# Side-chain choices in a minibinder against a Prevotella IPExxxVDY family protein

The binder covered a patch of β-strands, bordered by loops and a little helix, on an IPExxxVDY family protein from Prevotella. This surface mixed exposed aromatic and aliphatic side chains with charges of both signs. All structures and outcomes described here were predicted by computation, and none was measured in an experiment.

Target sequence: MNWYQIKKYLYYTHDDFIRDIIALHLKEGTLTDIYNYICKTSLFSIEDRFHGFAEGIEDNICNEIITLFLDKRPIIRWYLNSTEQLEMDIDVRFVDSLDIHNKICDFFTGLSCLIDDNIFLLDDIIKEKPLVLMIFKPQTSPQIIEDTLSLQQAT

Starting binder sequence: SRERQEQGYLGRRLLVALDEYTLRYGPDPEFERVFRELARDPEMRAELLEKAGRSSADEFADAVIAIVKERRA

Modelled complex:
Amino acid sequence: MNWYQIKKYLYYTHDDFIRDIIALHLKEGTLTDIYNYICKTSLFSIEDRFHGFAEGIEDNICNEIITLFLDKRPIIRWYLNSTEQLEMDIDVRFVDSLDIHNKICDFFTGLSCLIDDNIFLLDDIIKEKPLVLMIFKPQTSPQIIEDTLSLQQAT
Amino acid sequence: SRERQEQGYLGRRLLVALDEYTLRYGPDPEFERVFRELARDPEMRAELLEKAGRSSADEFADAVIAIVKERRA
Repeated sequence: MNWYQIKKYLYYTHDDFIRDIIALHLKEGTLTDIYNYICKTSLFSIEDRFHGFAEGIEDNICNEIITLFLDKRPIIRWYLNSTEQLEMDIDVRFVDSLDIHNKICDFFTGLSCLIDDNIFLLDDIIKEKPLVLMIFKPQTSPQIIEDTLSLQQAT
Repeated sequence: SRERQEQGYLGRRLLVALDEYTLRYGPDPEFERVFRELARDPEMRAELLEKAGRSSADEFADAVIAIVKERRA
């Protein structure tokens, strides 16, 4: 696919500019490895934020939201809500070139290798049947999903 | 639980709204202070959860920013 087709399929903004990123099965102790991987790649500047205003309930599993900045733009948010699942989102307005798209793909492919599992880019995790737009796989090229594929069907 | 999932979702939408303000207008400690007070109010959170479910991230951010600006006045 060329950049125009990629932008149209993955990074459209007419409905919403946030896409969700999830991996369903993290091994014990993986969160620290992920953090170290993010730091080592040097692609992003990192800001650790409090989760406090996101939580109206006193019982927090994780208190941190880690924001990844690409050229001072908050492109990815990592929600440390669970030790068992990877939960991130991406602001697709900031994926504005093929070069940035390729860097995002390399980052998530490397992350998929690290966790030894697939990572799913979704249209919206809150939907009853979230659609899978792209799959990042261990040690292979990412797969853009042009057919209708729900998260349930992909897993 | 469903309540916990809804509160997590609301929190993510609220963080996006704060980031939108900062992108548009730059860092603003007074906006952030009022925003955090609003985000912790249980009655406001219930209202915002309903609105978040019916809005895009952009529409929700606009609404939250407007509410915070009005409360600052």

The binder had 73 residues in four helices. Each mutant was compared with the template, meaning the best design up to that point, and a substitution was carried forward only where stated.

## 1. D19W

Computed binding went down with D19W, in binder helix 1. The aspartate had formed salt bridges with target R49 and R77 and rested against target P74. Tryptophan is bulky and cannot balance the arginines' charge, which probably explained the loss, although the mutant could not be placed reliably on the target.

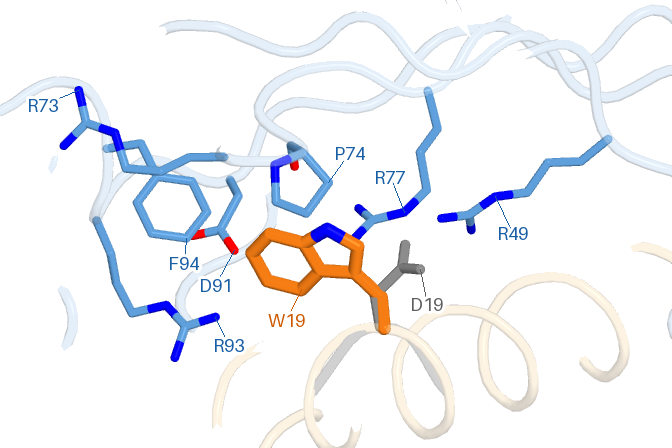
D19W laid onto the template's pose near target R49, P74 and R77, with the old side chain gray, the new one orange and target residues blue. These views use one predicted model apiece and draw its polar contacts as dashes; some don't hold up in repeat predictions, and the text doesn't count them.

## 2. D58R

D58R, in helix 4, was predicted to boost binding. The aspartate had lain against target F17, whereas the arginine engaged target D15 through packing, a salt bridge and a hydrogen bond between backbones. These gains apparently outweighed two new like-charge pairings, binder R58 near target R93 and binder E59 near target D15. This mutant became the template.

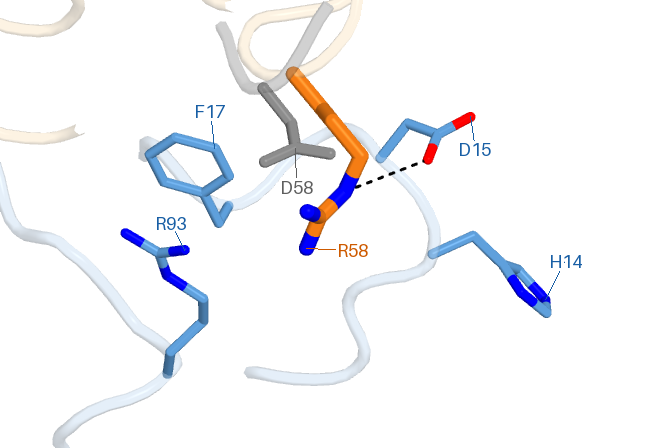
D58R with target D15, F17 and R93.

## 3. D19Y

Predicted binding was reduced by D19Y, in helix 1. The template's aspartate paired with target R49 and R77, while the tyrosine mutant had no dependable bound arrangement. A hydroxyl can accept hydrogen bonds but supplies no negative charge. Together with D19W, this suggested that the arginine pair preferred a compact acid to an aromatic ring.

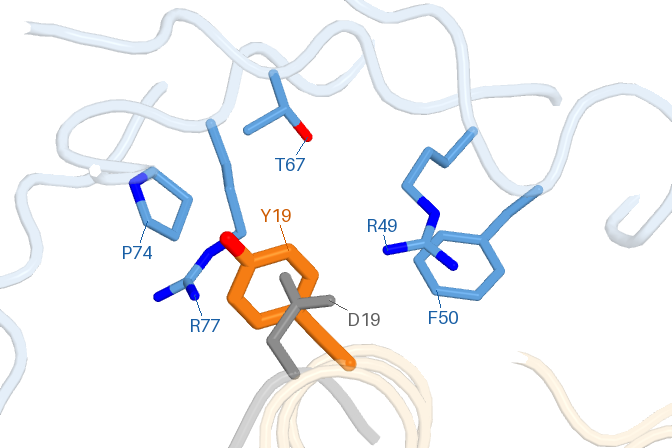
D19Y beside target R49, F50, P74 and R77.

## 4. Y9Q

The helix 1 substitution Y9Q was expected to hurt binding. Glutamine touched target I126, as tyrosine had, but a flexible polar amide probably covers an isoleucine less well than a ring does. Farther away, binder L15 lost contact with target R77, and binder R58 lost its packing and backbone hydrogen bond with target D15.

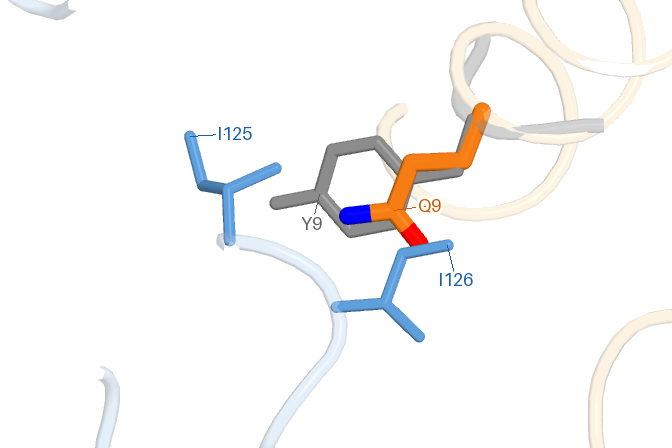
Y9Q next to target I125 and I126.

## 5. L15A

With L15A, in helix 1, computed binding went up. Leucine had pressed against target I65 and R77, and alanine met target F50 instead. The smaller side chain may have let the helix settle more comfortably, since hydrophobic bulk is useful only where there is room for it. L15A joined D58R in the template.

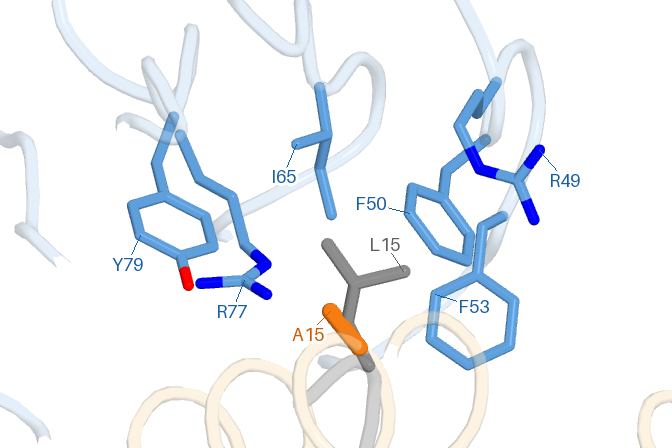
L15A among target F50, I65 and R77.

## 6. E20F

E20F, in helix 1, was predicted to diminish binding greatly. The glutamate had made a salt bridge with target R93, despite lying near the negative charge of target D91. No trustworthy pose emerged for the mutant. Losing the salt bridge plausibly cost more than any relief from repulsion could repay.

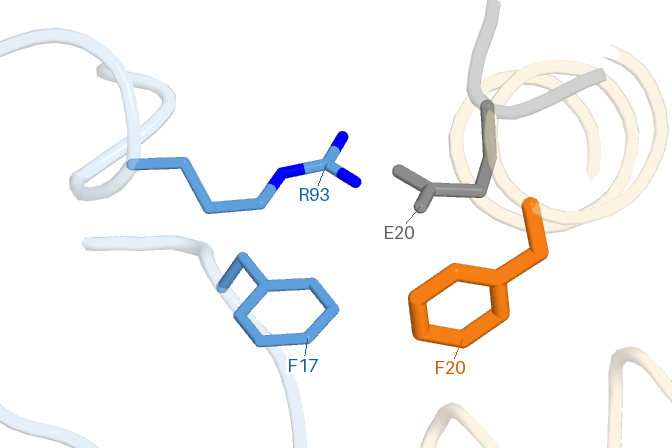
E20F with target F17 and R93.

## 7. R12F

Computed binding fell sharply with R12F, also in helix 1. Arginine had done two jobs, lying against target Y79 and pairing with target E87. Phenylalanine might pack against a tyrosine, but it cannot form a salt bridge. The missing charge was thus a likely cause, though the mutant's placement was too uncertain to reveal its contacts.

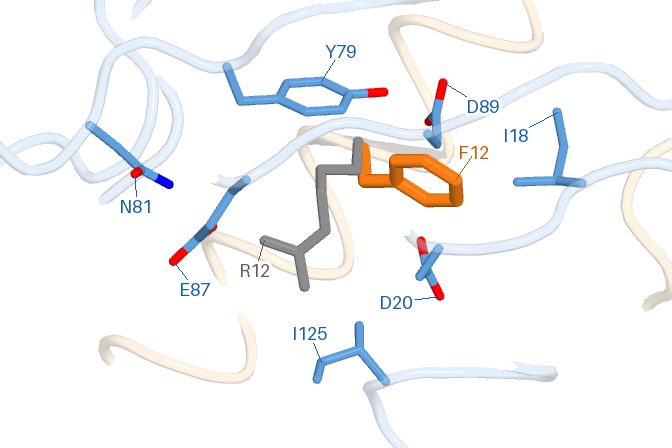
R12F laid onto the template's pose near target Y79, E87 and D89.

## 8. T22V

The substitution T22V, late in helix 1, reduced predicted binding. Threonine had packed against target R49 and hydrogen-bonded to it, whereas valine only grazed that residue. Because the two side chains are nearly the same size and shape, the comparison pointed to the hydroxyl as the useful feature.

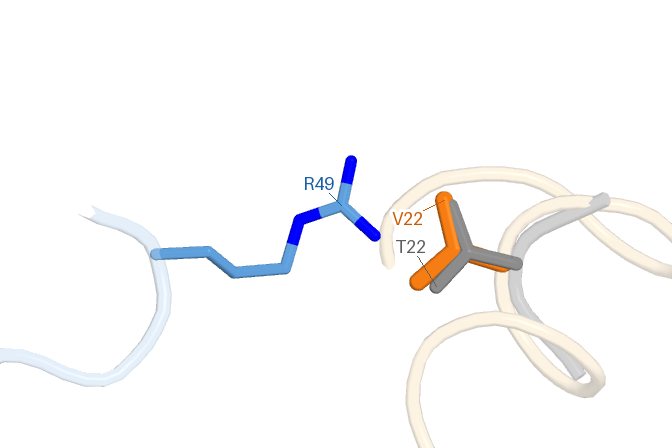
T22V beside target R49.

## 9. Y9L

Y9L, in helix 1, sent computed binding down. Leucine still reached target I126, but the binder shifted. Binder A57 lost contact with target F17, while binder R58 gained it and gave up its packing and backbone hydrogen bond with target D15. Since glutamine had also fallen short, tyrosine's size and shape seemed to matter beyond simple hydrophobicity.

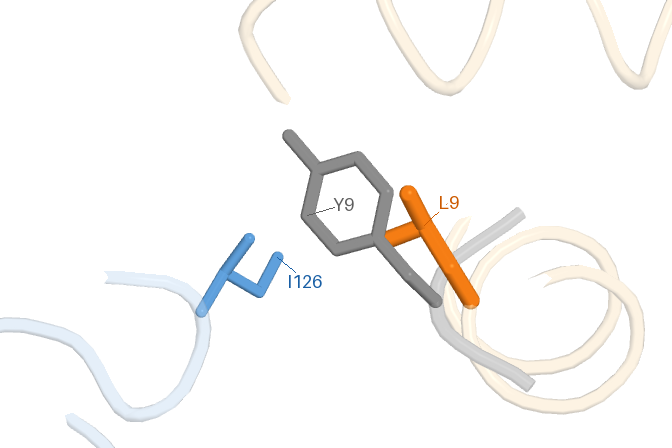
Y9L with target I126.

## 10. G53L

G53L, in helix 3, was expected to help binding. Glycine had made no consistent contact, whereas leucine reached target I126. Binder R2 also came to rest on that isoleucine and hydrogen-bonded to its backbone, and binder R13 gained a salt bridge with target D16. Leucine probably added nonpolar coverage and may have steadied its own helix, as it favors helical structure more than glycine does. The template now carried L15A, G53L and D58R.

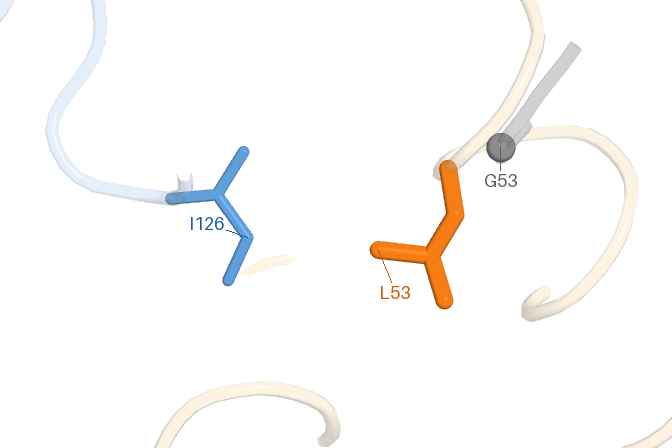
G53L next to target I126.

## 11. V16P

Predicted binding was greatly reduced by V16P, within helix 1. Valine had nestled among target F17, I18 and R77, and proline kept only the latter two. Binder A15 gained contact with target I65 and binder E20 moved away from target D91, but binder R2 lost its hold on target I126. Proline lacks the backbone NH that a helix uses for hydrogen bonding, so it may have distorted this heavily used helix.

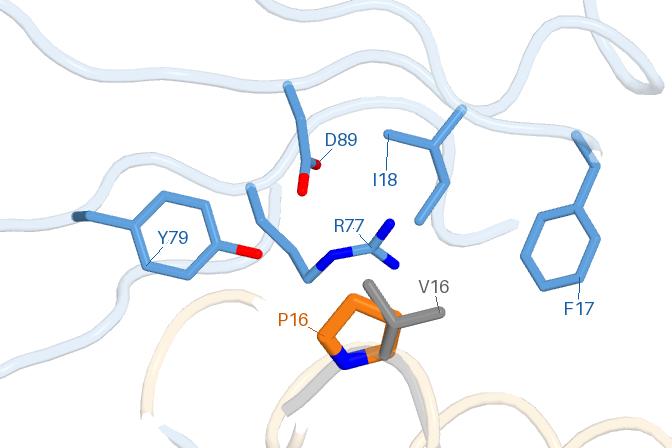
V16P among target F17, I18 and R77.

## 12. R58N

R58N, in helix 4, was predicted to diminish binding. In this template, arginine touched target D15 and F17 and shared a backbone hydrogen bond with the former. Asparagine retained only the contact with target F17, much like the original aspartate. The long, positive side chain seemed better able to hold this end of the helix against the acidic target loop.

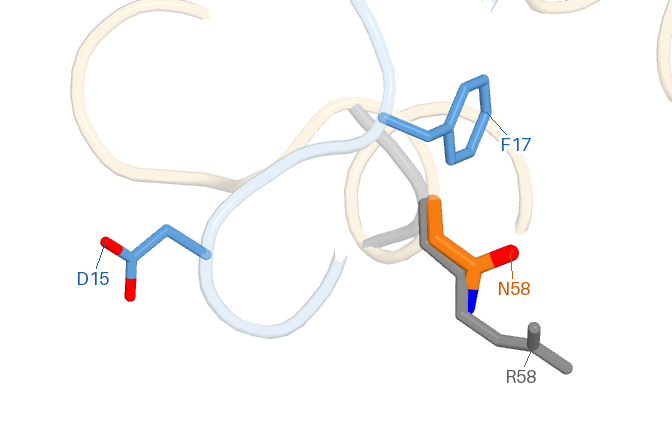
R58N with target D15 and F17.

## 13. E20D

Computed binding dropped steeply with E20D, in helix 1. Aspartate kept the salt bridge with target R93 and no longer lay close to target D91, so the local contacts did not explain the result. Elsewhere, binder R45 gained a hydrogen bond to the backbone of target F53, but binder R2 left target I126 and binder R58 lost its backbone hydrogen bond with target D15. Reaching the same partner with a shorter side chain may have pulled the interface out of alignment.

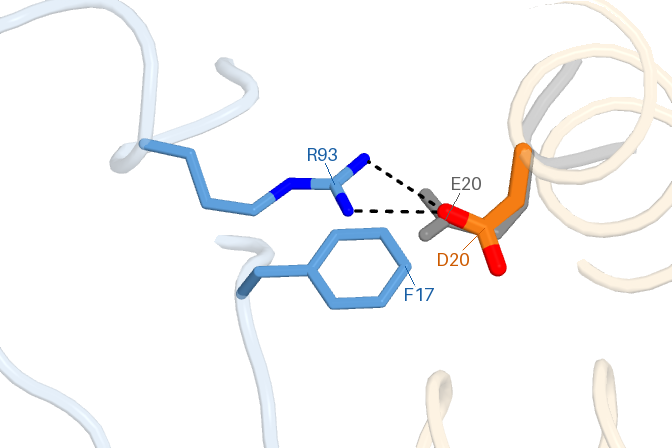
E20D beside target F17 and R93.

## 14. R40M

Predicted binding was essentially unchanged by R40M, in helix 2. Arginine had only brushed target F53 and E55, while methionine settled against target N60. The binder shifted, separating its D19 from target F50 and its F35 and A39 from target F53. Gains and losses may have roughly cancelled, and the template kept its arginine.

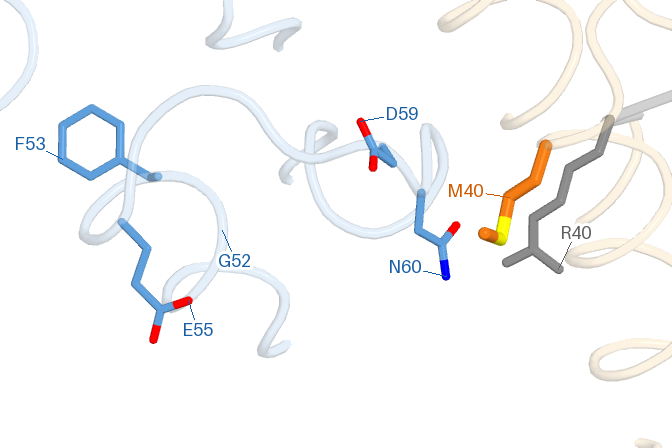
R40M near target F53, E55 and N60.

## 15. E20Y

E20Y, in helix 1, was expected to hurt binding severely. It removed the carboxylate that had paired with target R93, and the mutant found no convincing pose. With both aromatic residues and the shorter acid faring badly, this position appeared to need glutamate's charge and reach together.

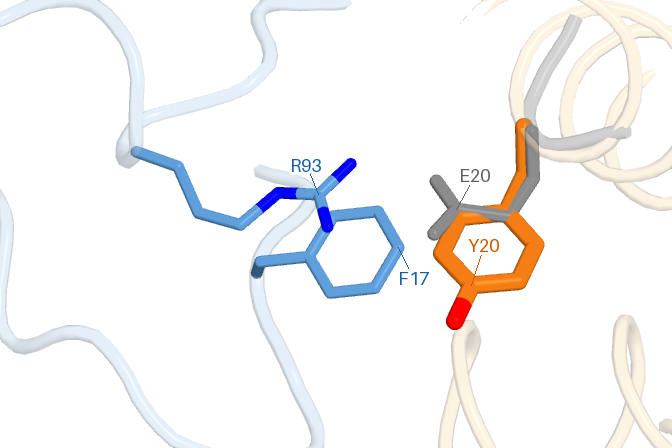
E20Y laid onto the template's pose near target F17 and R93.

## 16. R12A

A large fall in computed binding followed R12A, in helix 1. Alanine offered neither the long side chain that had lain on target Y79 nor the charge that had paired with target E87, and the bound arrangement became uncertain. Since a small residue and a large aromatic both did poorly, the loss of arginine's own interactions was a likelier cause than crowding.

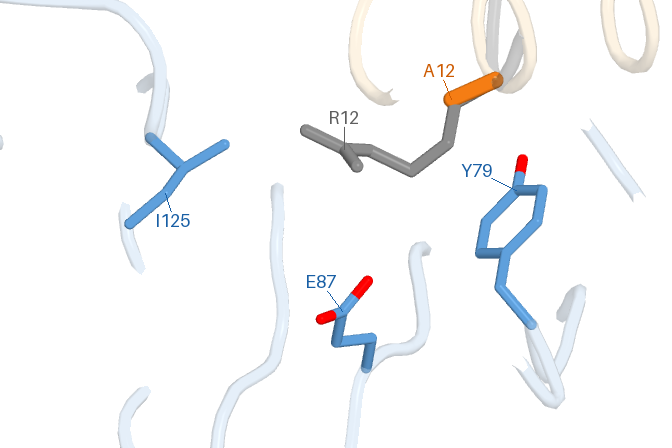
R12A laid onto the template's pose near target Y79, E87 and I125.

## 17. L53E

L53E, in helix 3, was predicted to diminish binding substantially. Leucine had covered target I126, but glutamate found no lasting partner. The contacts that had arrived with leucine also vanished, those of binder R2 with target I126 and binder R13 with target D16. A charged group probably suited this nonpolar spot poorly.

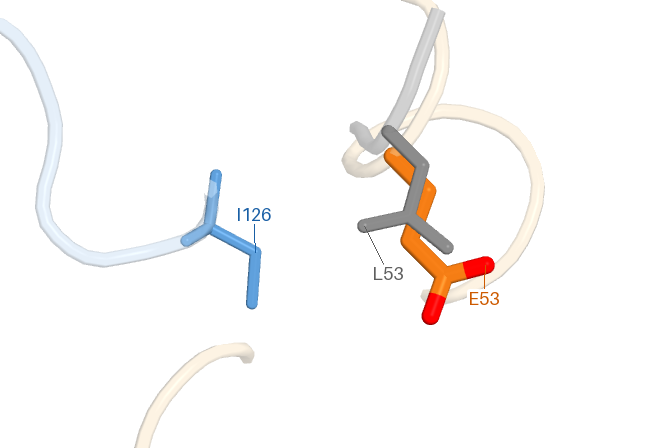
L53E with target I126.

## The best design and what the predictions favored

Mutant 10, carrying L15A, G53L and D58R, ranked best in the series. Its predicted binding was far better than that of the starting design, and its interface was modelled with confidence.

Final binder sequence: SRERQEQGYLGRRLAVALDEYTLRYGPDPEFERVFRELARDPEMRAELLEKALRSSAREFADAVIAIVKERRA

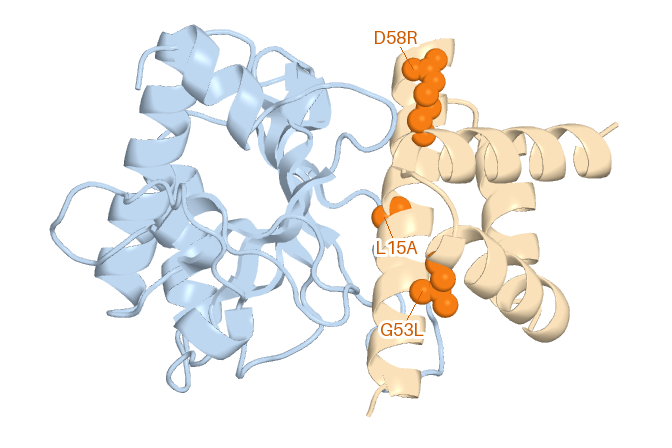
The whole final complex, with the target pale blue, the binder pale orange and the side chains from L15A, G53L and D58R as orange spheres.

The predictions favored an interface built around helix 1, with polar side chains matched to their partners. Binder R12 paired with target E87, binder D19 with target R49 and R77, and binder E20 with target R93, while binder T22 offered a hydrogen bond to target R49. Between these, small nonpolar residues fitted well, with alanine at binder position 15 and valine at 16.

Around this core, the models preferred tyrosine at binder position 9 and leucine at 53, both against target I126, and arginine at binder position 58 beside target D15. Binder L14, F35, R36 and A39 covered target F53, although none was varied, and binder position 40 accepted either arginine or methionine.

For predicted binding, the binder changes most worth avoiding were removing the arginine at 12, shortening the glutamate at 20 or making it aromatic, putting proline at 16, and placing an acid at 53. Aromatic rings at 19, loss of the hydroxyl at 22, smaller residues at 9 and short polar residues at 58 were also disfavored.